# Mutating a minibinder against a Ralstonia immunity protein

The starting design was a helical minibinder of 94 residues that lay with its second helix across the strands and loops of its target, immunity protein 26 of a polymorphic toxin system from Ralstonia. The structures here are models, and every effect on binding is a prediction drawn from them, not a measurement.

Target sequence: MSSHTYKEGDVFFVPLGGGECALGVVARANRKKGIVVGYLFKGFPENAPDYTTLDLAADCIVKILRFEDLALTKGNLPIVFHLKDWHAEEWPIPKFVREDPFTKRACFVSYADDDPSIELGEEPFAGNPMDYPKAGLAGAGFVEKLLAKLPT

Starting binder: DQEQRDHLENLIGRVNADNVRMAEIGLRLAFKYAGITADVLADAIAKTKKRLADPKLSPETRKALERLLALLRELKPLAEERERRDRATGRPSQ

In silico complex, binder last:
Amino acid sequence: MSSHTYKEGDVFFVPLGGGECALGVVARANRKKGIVVGYLFKGFPENAPDYTTLDLAADCIVKILRFEDLALTKGNLPIVFHLKDWHAEEWPIPKFVREDPFTKRACFVSYADDDPSIELGEEPFAGNPMDYPKAGLAGAGFVEKLLAKLPT
Amino acid sequence: DQEQRDHLENLIGRVNADNVRMAEIGLRLAFKYAGITADVLADAIAKTKKRLADPKLSPETRKALERLLALLRELKPLAEERERRDRATGRPSQ
């Protein structure tokens, strides 16, 4: 049994099956509570020969997600390297959206910038829910499933 | 610097025929985004050669490590050139 460590500024692989992968960055973490906010980036297909299309630029972000760290600690999202000159303020945490499954009402949810385990509050929702990450805590395996569904 | 060496040591230690493409991708991205130095790459080359000296390696793993070694040897002079350029202009790029 091994437990893998991680910290803010670490870059991890997201295996997508078939030799495809995507990348993520640990933008915020509470290691004690096992909760992270990750930035998830475009992958490329297994047969693509040119890794230069895989980039950690802002226009390559495909999702931001709050998730439990089990996939990281089990090594299912292996850490590859740490970003040089990590500054958390360059990776802002957005508002999230929570939709009530019964009433279909939505609200903005804010989490603490320095602690992704702390929900600060809700606000009335305005806008397109597709423009915001879904509030809550994604479980093990969800990151891979989410990225496998997204267009490239 | 020691964190970069540790990450590359882990990567090199796990290389096999099934994962060498991902290891190559990880190494190229680490070169681009982690600020891998020529000294760190020299250390990685030495560690890869140490693995290749093991007579118990399967032929498939040997082939994968030879691919990784070739990439490390490609990147080291690029790191040296980047470091020369950064000294000449007075600022590291990463």

On helix 2, the binder's M22, I25, L29, A30, Y33 and A34 covered a hydrophobic patch that included the target's F13, F44, L54 and F81. On helix 1, binder H7 also reached target F81, while binder E3 formed a salt bridge with target K7.

Each design below was built from the working design, the best so far, and compared with it. Mutated residues always belong to the binder, and the partners they contact belong to the target.

## Design 1: E3→R, I25→T, A30→W

E3 paired with the target's K7, I25 lay against F13 and F44, and A30 sat on F81. Computed binding went down sharply, and the complex could not be modeled reliably. Arginine may repel K7, threonine offers less hydrophobic surface, and tryptophan may not fit where alanine did.

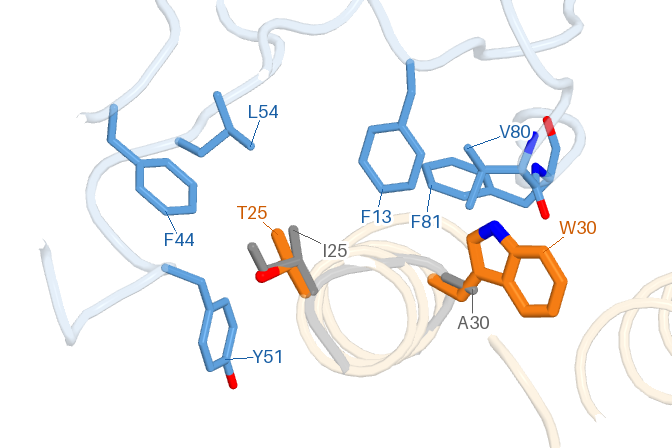
I25→T and A30→W laid onto the earlier pose near target F13, F44 and F81, with old side chains in gray, new ones in orange and target residues in blue. In every panel, a dashed line is a polar contact in that particular model; some don't hold up in repeat predictions, and the text doesn't count them.

## Design 2: H7→N, I25→F, K32→R

H7 rested on the target's I79 and F81, I25 met F13 and F44, and K32 grazed D55. The result was a predicted loss, with the binder's placement uncertain. Phenylalanine could have crowded its aromatic neighbors, or asparagine could have covered F81 less well.

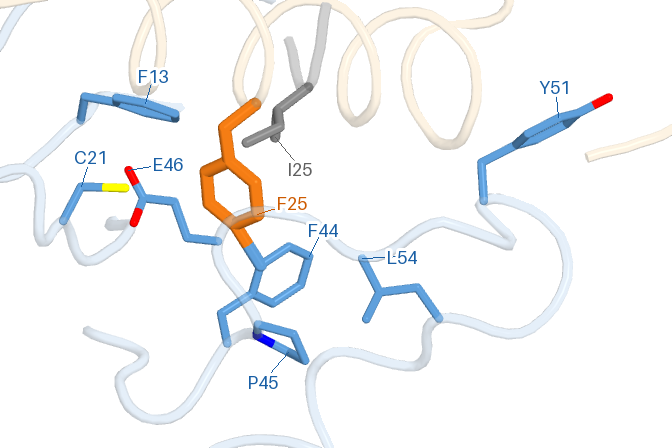
I25→F beside target F13, C21 and F44.

## Design 3: L29→I, Y33→F

L29 nestled among the target's L23, L54 and F81, while Y33 hydrogen-bonded to D55 and the L56 backbone. These conservative mutations were predicted to weaken binding and left no trustworthy pose. Phenylalanine lacks tyrosine's hydroxyl and isoleucine branches closer to the backbone than leucine, so either might have spoiled the fit.

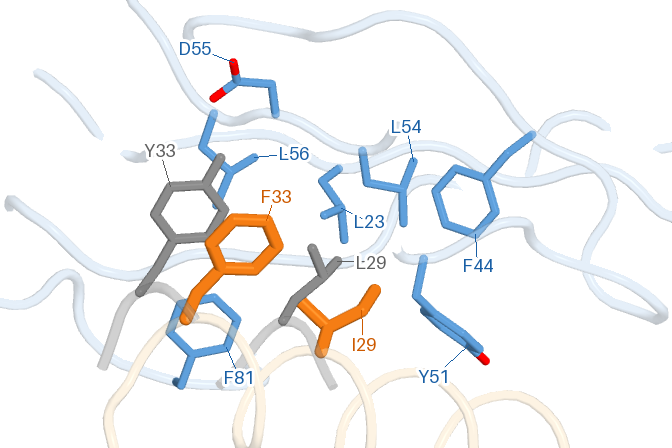
L29→I and Y33→F among target L23, L54, D55, L56 and F81.

## Design 4: L29→H, A30→I, K32→H

L29 and A30 both pressed on the target's F81, and K32 only brushed D55. A large predicted loss followed, without a dependable model of the complex. Polar histidine probably suited the greasy surroundings of position 29 poorly, and isoleucine may have been too bulky at 30.

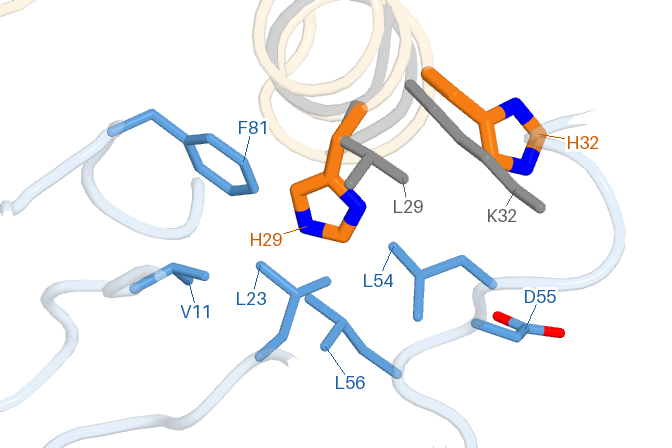
L29→H and K32→H laid onto the earlier pose near target L23, L54, D55 and F81.

## Design 5: N10→Y, M22→F, G26→A

N10 had no lasting partner, M22 lay on the target's F13 and C21, and G26 skimmed F13, V80 and F81. Computed binding went up, and this became the working design.

F22 kept methionine's partners and added G19, E20 and F44, while A26 settled on F13 and Y10 on P78. Binder L29 lost touch with target L23 and L54. An aromatic ring filling out the patch is a plausible cause of the gain, as is alanine steadying the helix, but the mutations were not separated.

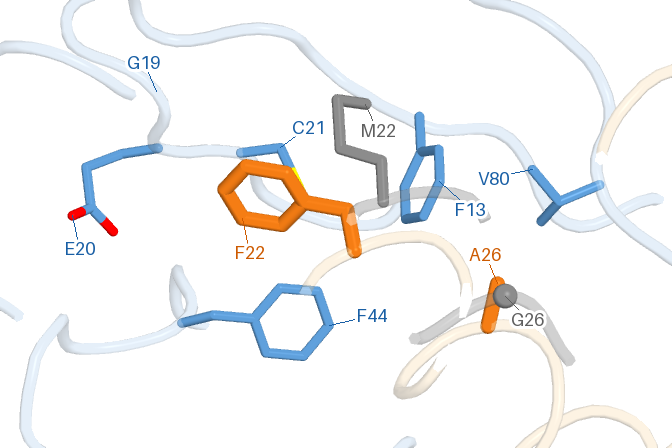
M22→F and G26→A near target F13, G19, E20, C21 and F44.

## Design 6: H7→N, D18→K, K32→R

H7 now covered the target's I79, V80 and F81, D18 had no regular partner, and K32 formed a salt bridge with D55. The mutations were predicted to weaken binding.

N7 scarcely reached the strand, K18 found no partner, and R32 turned to the backbone of Y51 and T52. Thinner packing at position 7 and the missing salt bridge may both have contributed.

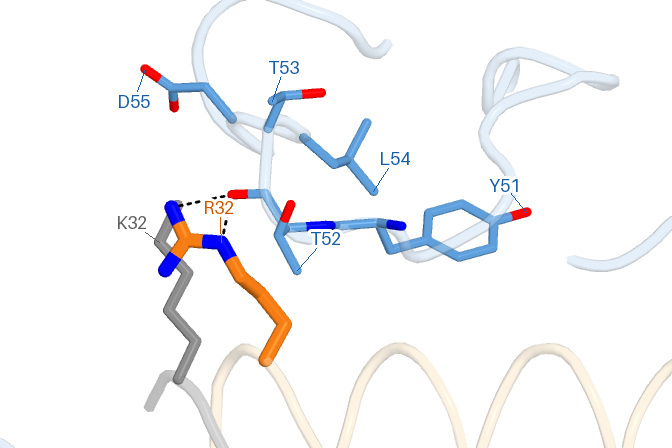
K32→R alongside target Y51, T52 and D55.

## Design 7: H7→N, A34→G

H7 and A34 both leaned on the target's F81. Together, these mutations gave a predicted loss. N7 held on to V80 alone and G34 hardly met the target, so F81 lost cover from both sides, which may explain the result.

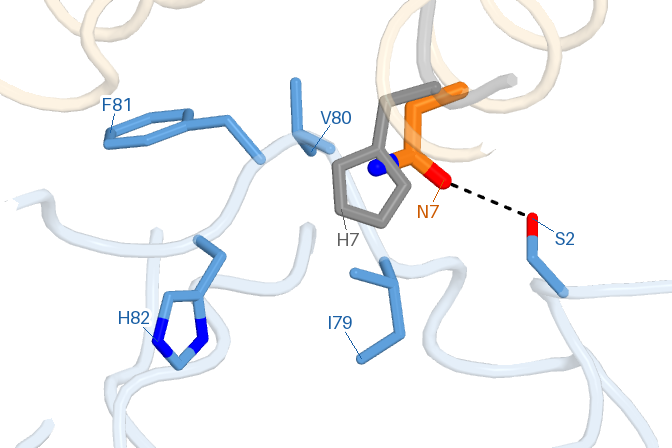
H7→N beside target I79, V80 and F81.

## Design 8: R21→I, A34→L, P92→D

R21 hydrogen-bonded to the target's P45 backbone and lay along E46, A34 touched F81, and P92 grazed K84. Computed binding fell steeply, and no clear pose emerged. Isoleucine cannot replace arginine's side-chain hydrogen bond, and leucine may have been too large beside F81.

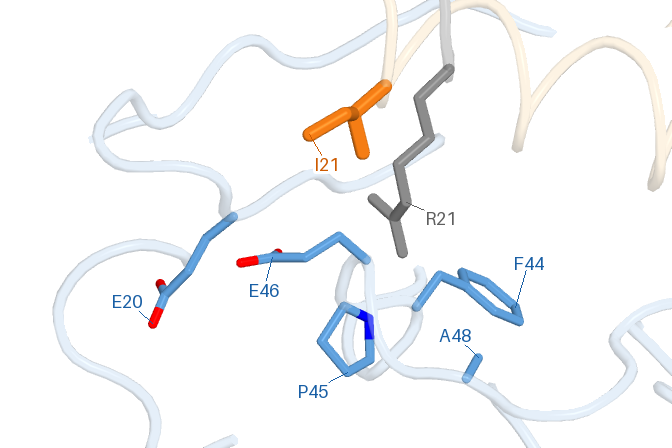
R21→I near target F44, P45 and E46.

## Design 9: F22→L, I25→S, A34→L

F22 spread across the target's F13, C21 and F44, I25 met F44 and L54, and A34 rested on F81. This combination was predicted to weaken binding greatly, leaving the binder's position in doubt. Smaller side chains at 22 and 25 probably stripped hydrophobic cover from F44, and leucine at 34 was again a suspect.

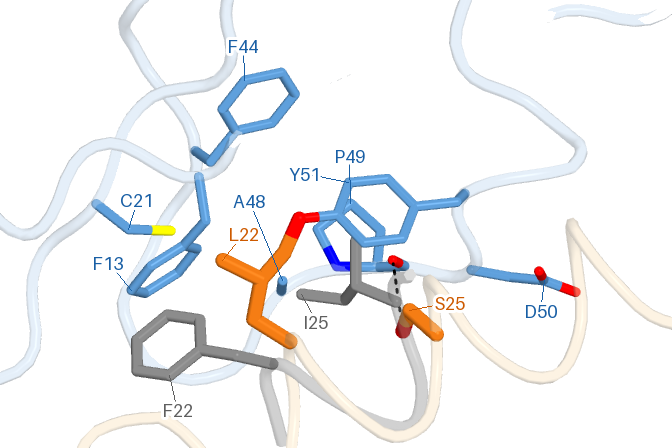
F22→L and I25→S near target F13, C21 and F44.

## Design 10: I25→M, A26→L, L29→M

I25 contacted the target's F44 and L54, A26 sat on F13, and L29 bridged F44 and F81. The predicted loss was large, and the modeled complex was unreliable. All the replacements were hydrophobic, so shape was the likelier problem: leucine needs more room than alanine, and methionine is more flexible than the branched residues it replaced.

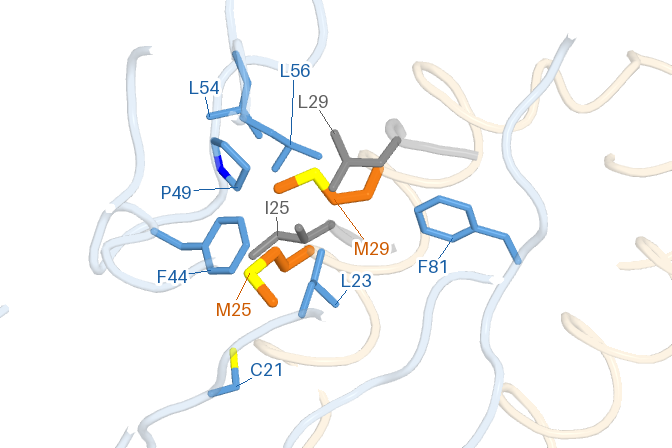
I25→M and L29→M among target F44, L54 and F81.

## Design 11: Y10→N, A34→G, V40→A

Y10 lay on the target's P78, A34 touched F81, and V40, on helix 3, had no steady partner. The outcome was a predicted gain, and all three mutations entered the working design.

N10 and G34 made only glancing contacts, and A40 stayed off the interface. Elsewhere, binder R14 took over target P78, binder L29 regained target L54, and binder K32 traded its salt bridge for a hydrogen bond to that leucine's backbone. The binder may have settled differently, though the mutated residues' own contacts do not explain the gain. A34→G had also appeared in design 7, so it was no guarantee of improvement.

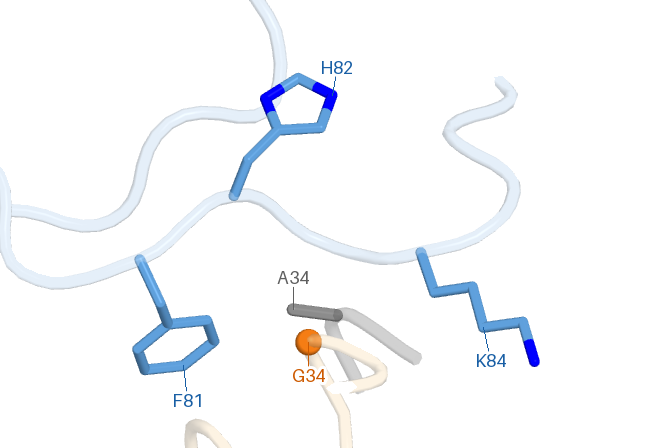
A34→G near target F81, H82 and K84.

## Design 12: R28→N, A46→V

R28 stretched over the target's P49, Y51 and L54, while A46 made no consistent contact. This pair was predicted to strengthen binding and was carried forward.

N28 hydrogen-bonded to the P49 backbone and stayed against Y51, and binder R21 gained a hydrogen bond to the backbone of target F44. A short amide seems well suited to this loop's exposed backbone, although V46, still off the interface, could have helped through the binder's fold.

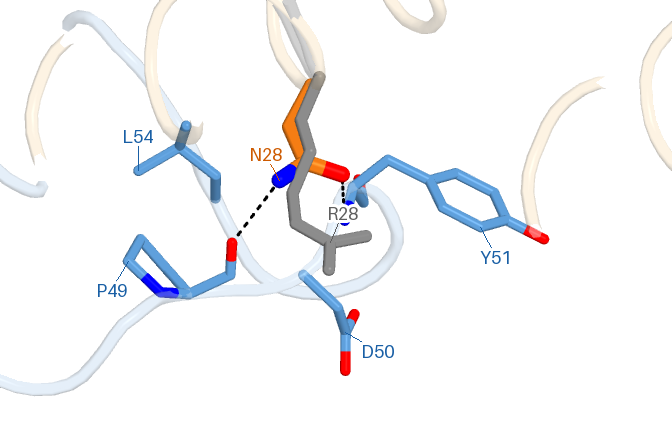
R28→N beside target P49, Y51 and L54.

## Design 13: H7→N, D18→K, K32→R

H7 lay across the target's I79, V80 and F81, and D18 brushed G19. K32 now rested on Y51 and hydrogen-bonded to the backbone of Y51 and L54. Computed binding went down.

N7 gave up I79, K18 still only brushed G19, and R32 bonded to the backbone from T52 to L54. Binder K32's contact with target Y51 was gone, as were those of binder F31 and L78, which suggests that uncovering this ring was costly.

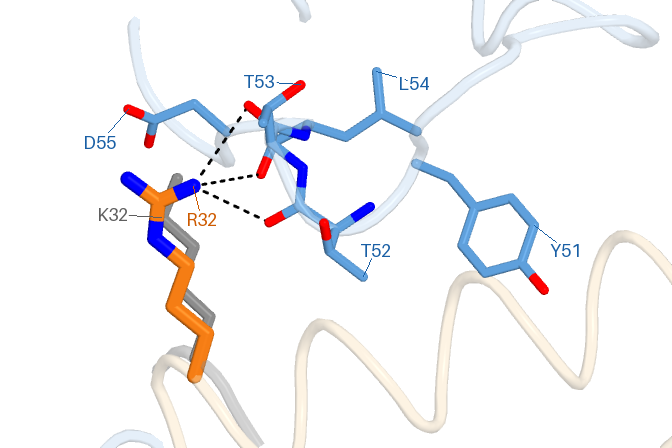
K32→R along target Y51, T52, T53 and L54.

## Design 14: N10→V, N28→V, G35→W

N10 skimmed the target's P78 and I79, N28 bonded to the P49 backbone, and G35 grazed K84. The mutations were predicted to weaken binding substantially.

V10 remained peripheral, V28 touched P49 and Y51 without the hydrogen bond, and W35 reached L83 and K84. Meanwhile, binder F22 left target F44 and binder K32 left target Y51. New hydrophobic contacts apparently could not make up for those lost.

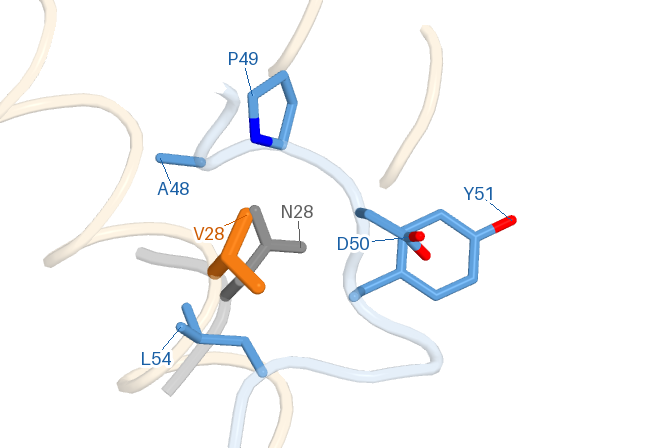
N28→V beside target P49 and Y51.

## Design 15: H7→N, K32→R

H7 spanned the target's I79 to F81, and K32 held Y51 and L54. Changing both brought a large predicted loss.

N7 retained only V80, R32 bonded to the backbone of T52 and L54, and binder R21 and F22 both let go of target F44. Design 13 differed only by D18→K and lost less, which that residue's faint contact does not explain. H7→N and K32→R were never tried singly, so their shares remain unknown.

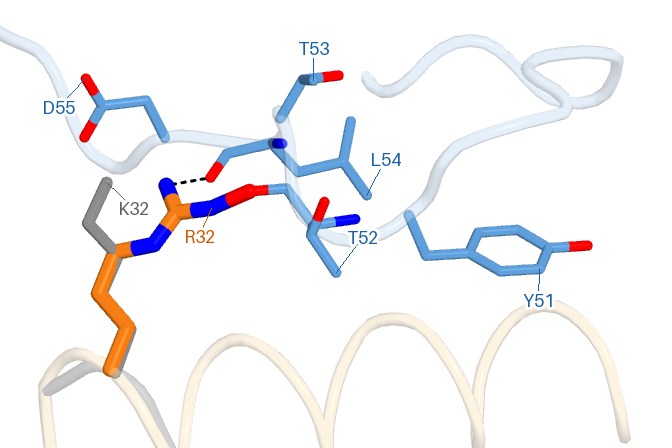
K32→R near target Y51, T52 and L54.

## Design 16: E3→R, A26→L, F31→E

E3 paired with the target's K7, A26 lightly touched F81, and F31 lay against Y51. Computed binding dropped a long way, and the pose became uncertain. Charge repulsion at 3, crowding at 26 and the loss of an aromatic partner for Y51 are all plausible causes.

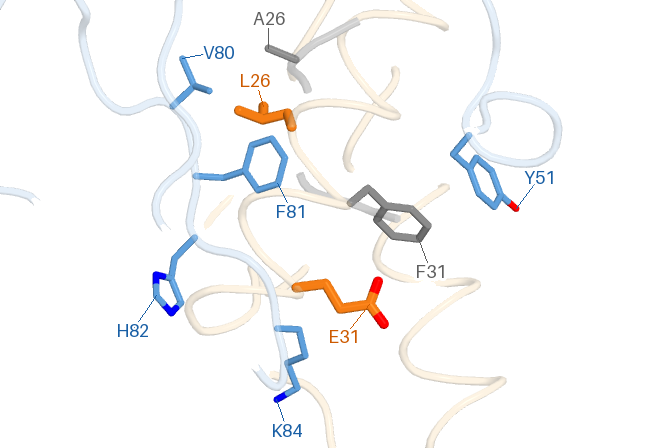
A26→L and F31→E laid onto the earlier pose near target Y51, V80 and F81.

## The best design and what this target wants

Design 12 was the best overall, with a confidently modeled interface and a large predicted gain over the start. It carried M22→F, G26→A, R28→N, A34→G, V40→A and A46→V, with position 10 back to asparagine.

Final binder: DQEQRDHLENLIGRVNADNVRFAEIALNLAFKYGGITADALADAIVKTKKRLADPKLSPETRKALERLLALLRELKPLAEERERRDRATGRPSQ

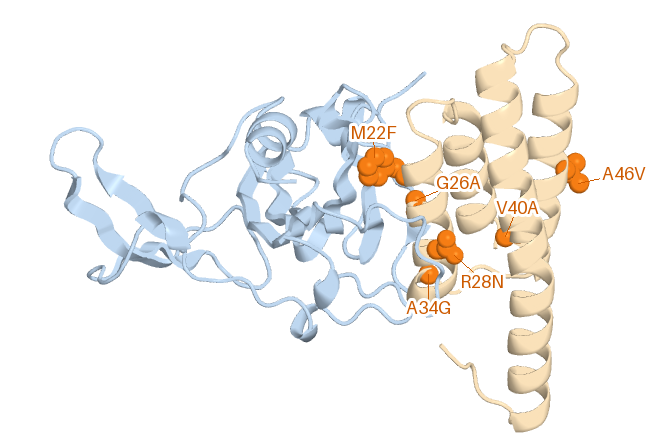
The final complex, with the target in pale blue, the binder in pale orange and side chains that differ from the start as orange spheres.

The predictions favor a closely fitted hydrophobic face on the binder's helix 2: phenylalanine at 22 for the target's F13 and F44, isoleucine at 25 for F44, leucine at 29 for L54, L56 and F81, and tyrosine at 33 for L56 and L83. Binder positions 26, 30 and 34 fared best when small.

Around that core, the models favor binder R21, N28 and K32 hydrogen-bonding to the target's backbone between F44 and L54, with binder F31 and L78 covering target Y51. On helix 1, they favor histidine at 7 against target I79 to F81, glutamate at 3 opposite target K7, and arginine at 14 by target P78.

Since mutations always came in groups, these preferences are inferences. The predictions argue against bulk at the small positions, polar residues at 25 or 29, and a positive charge at 3. Even mild substitutions at 7, 29, 32 and 33 appeared only in designs with weaker predicted binding.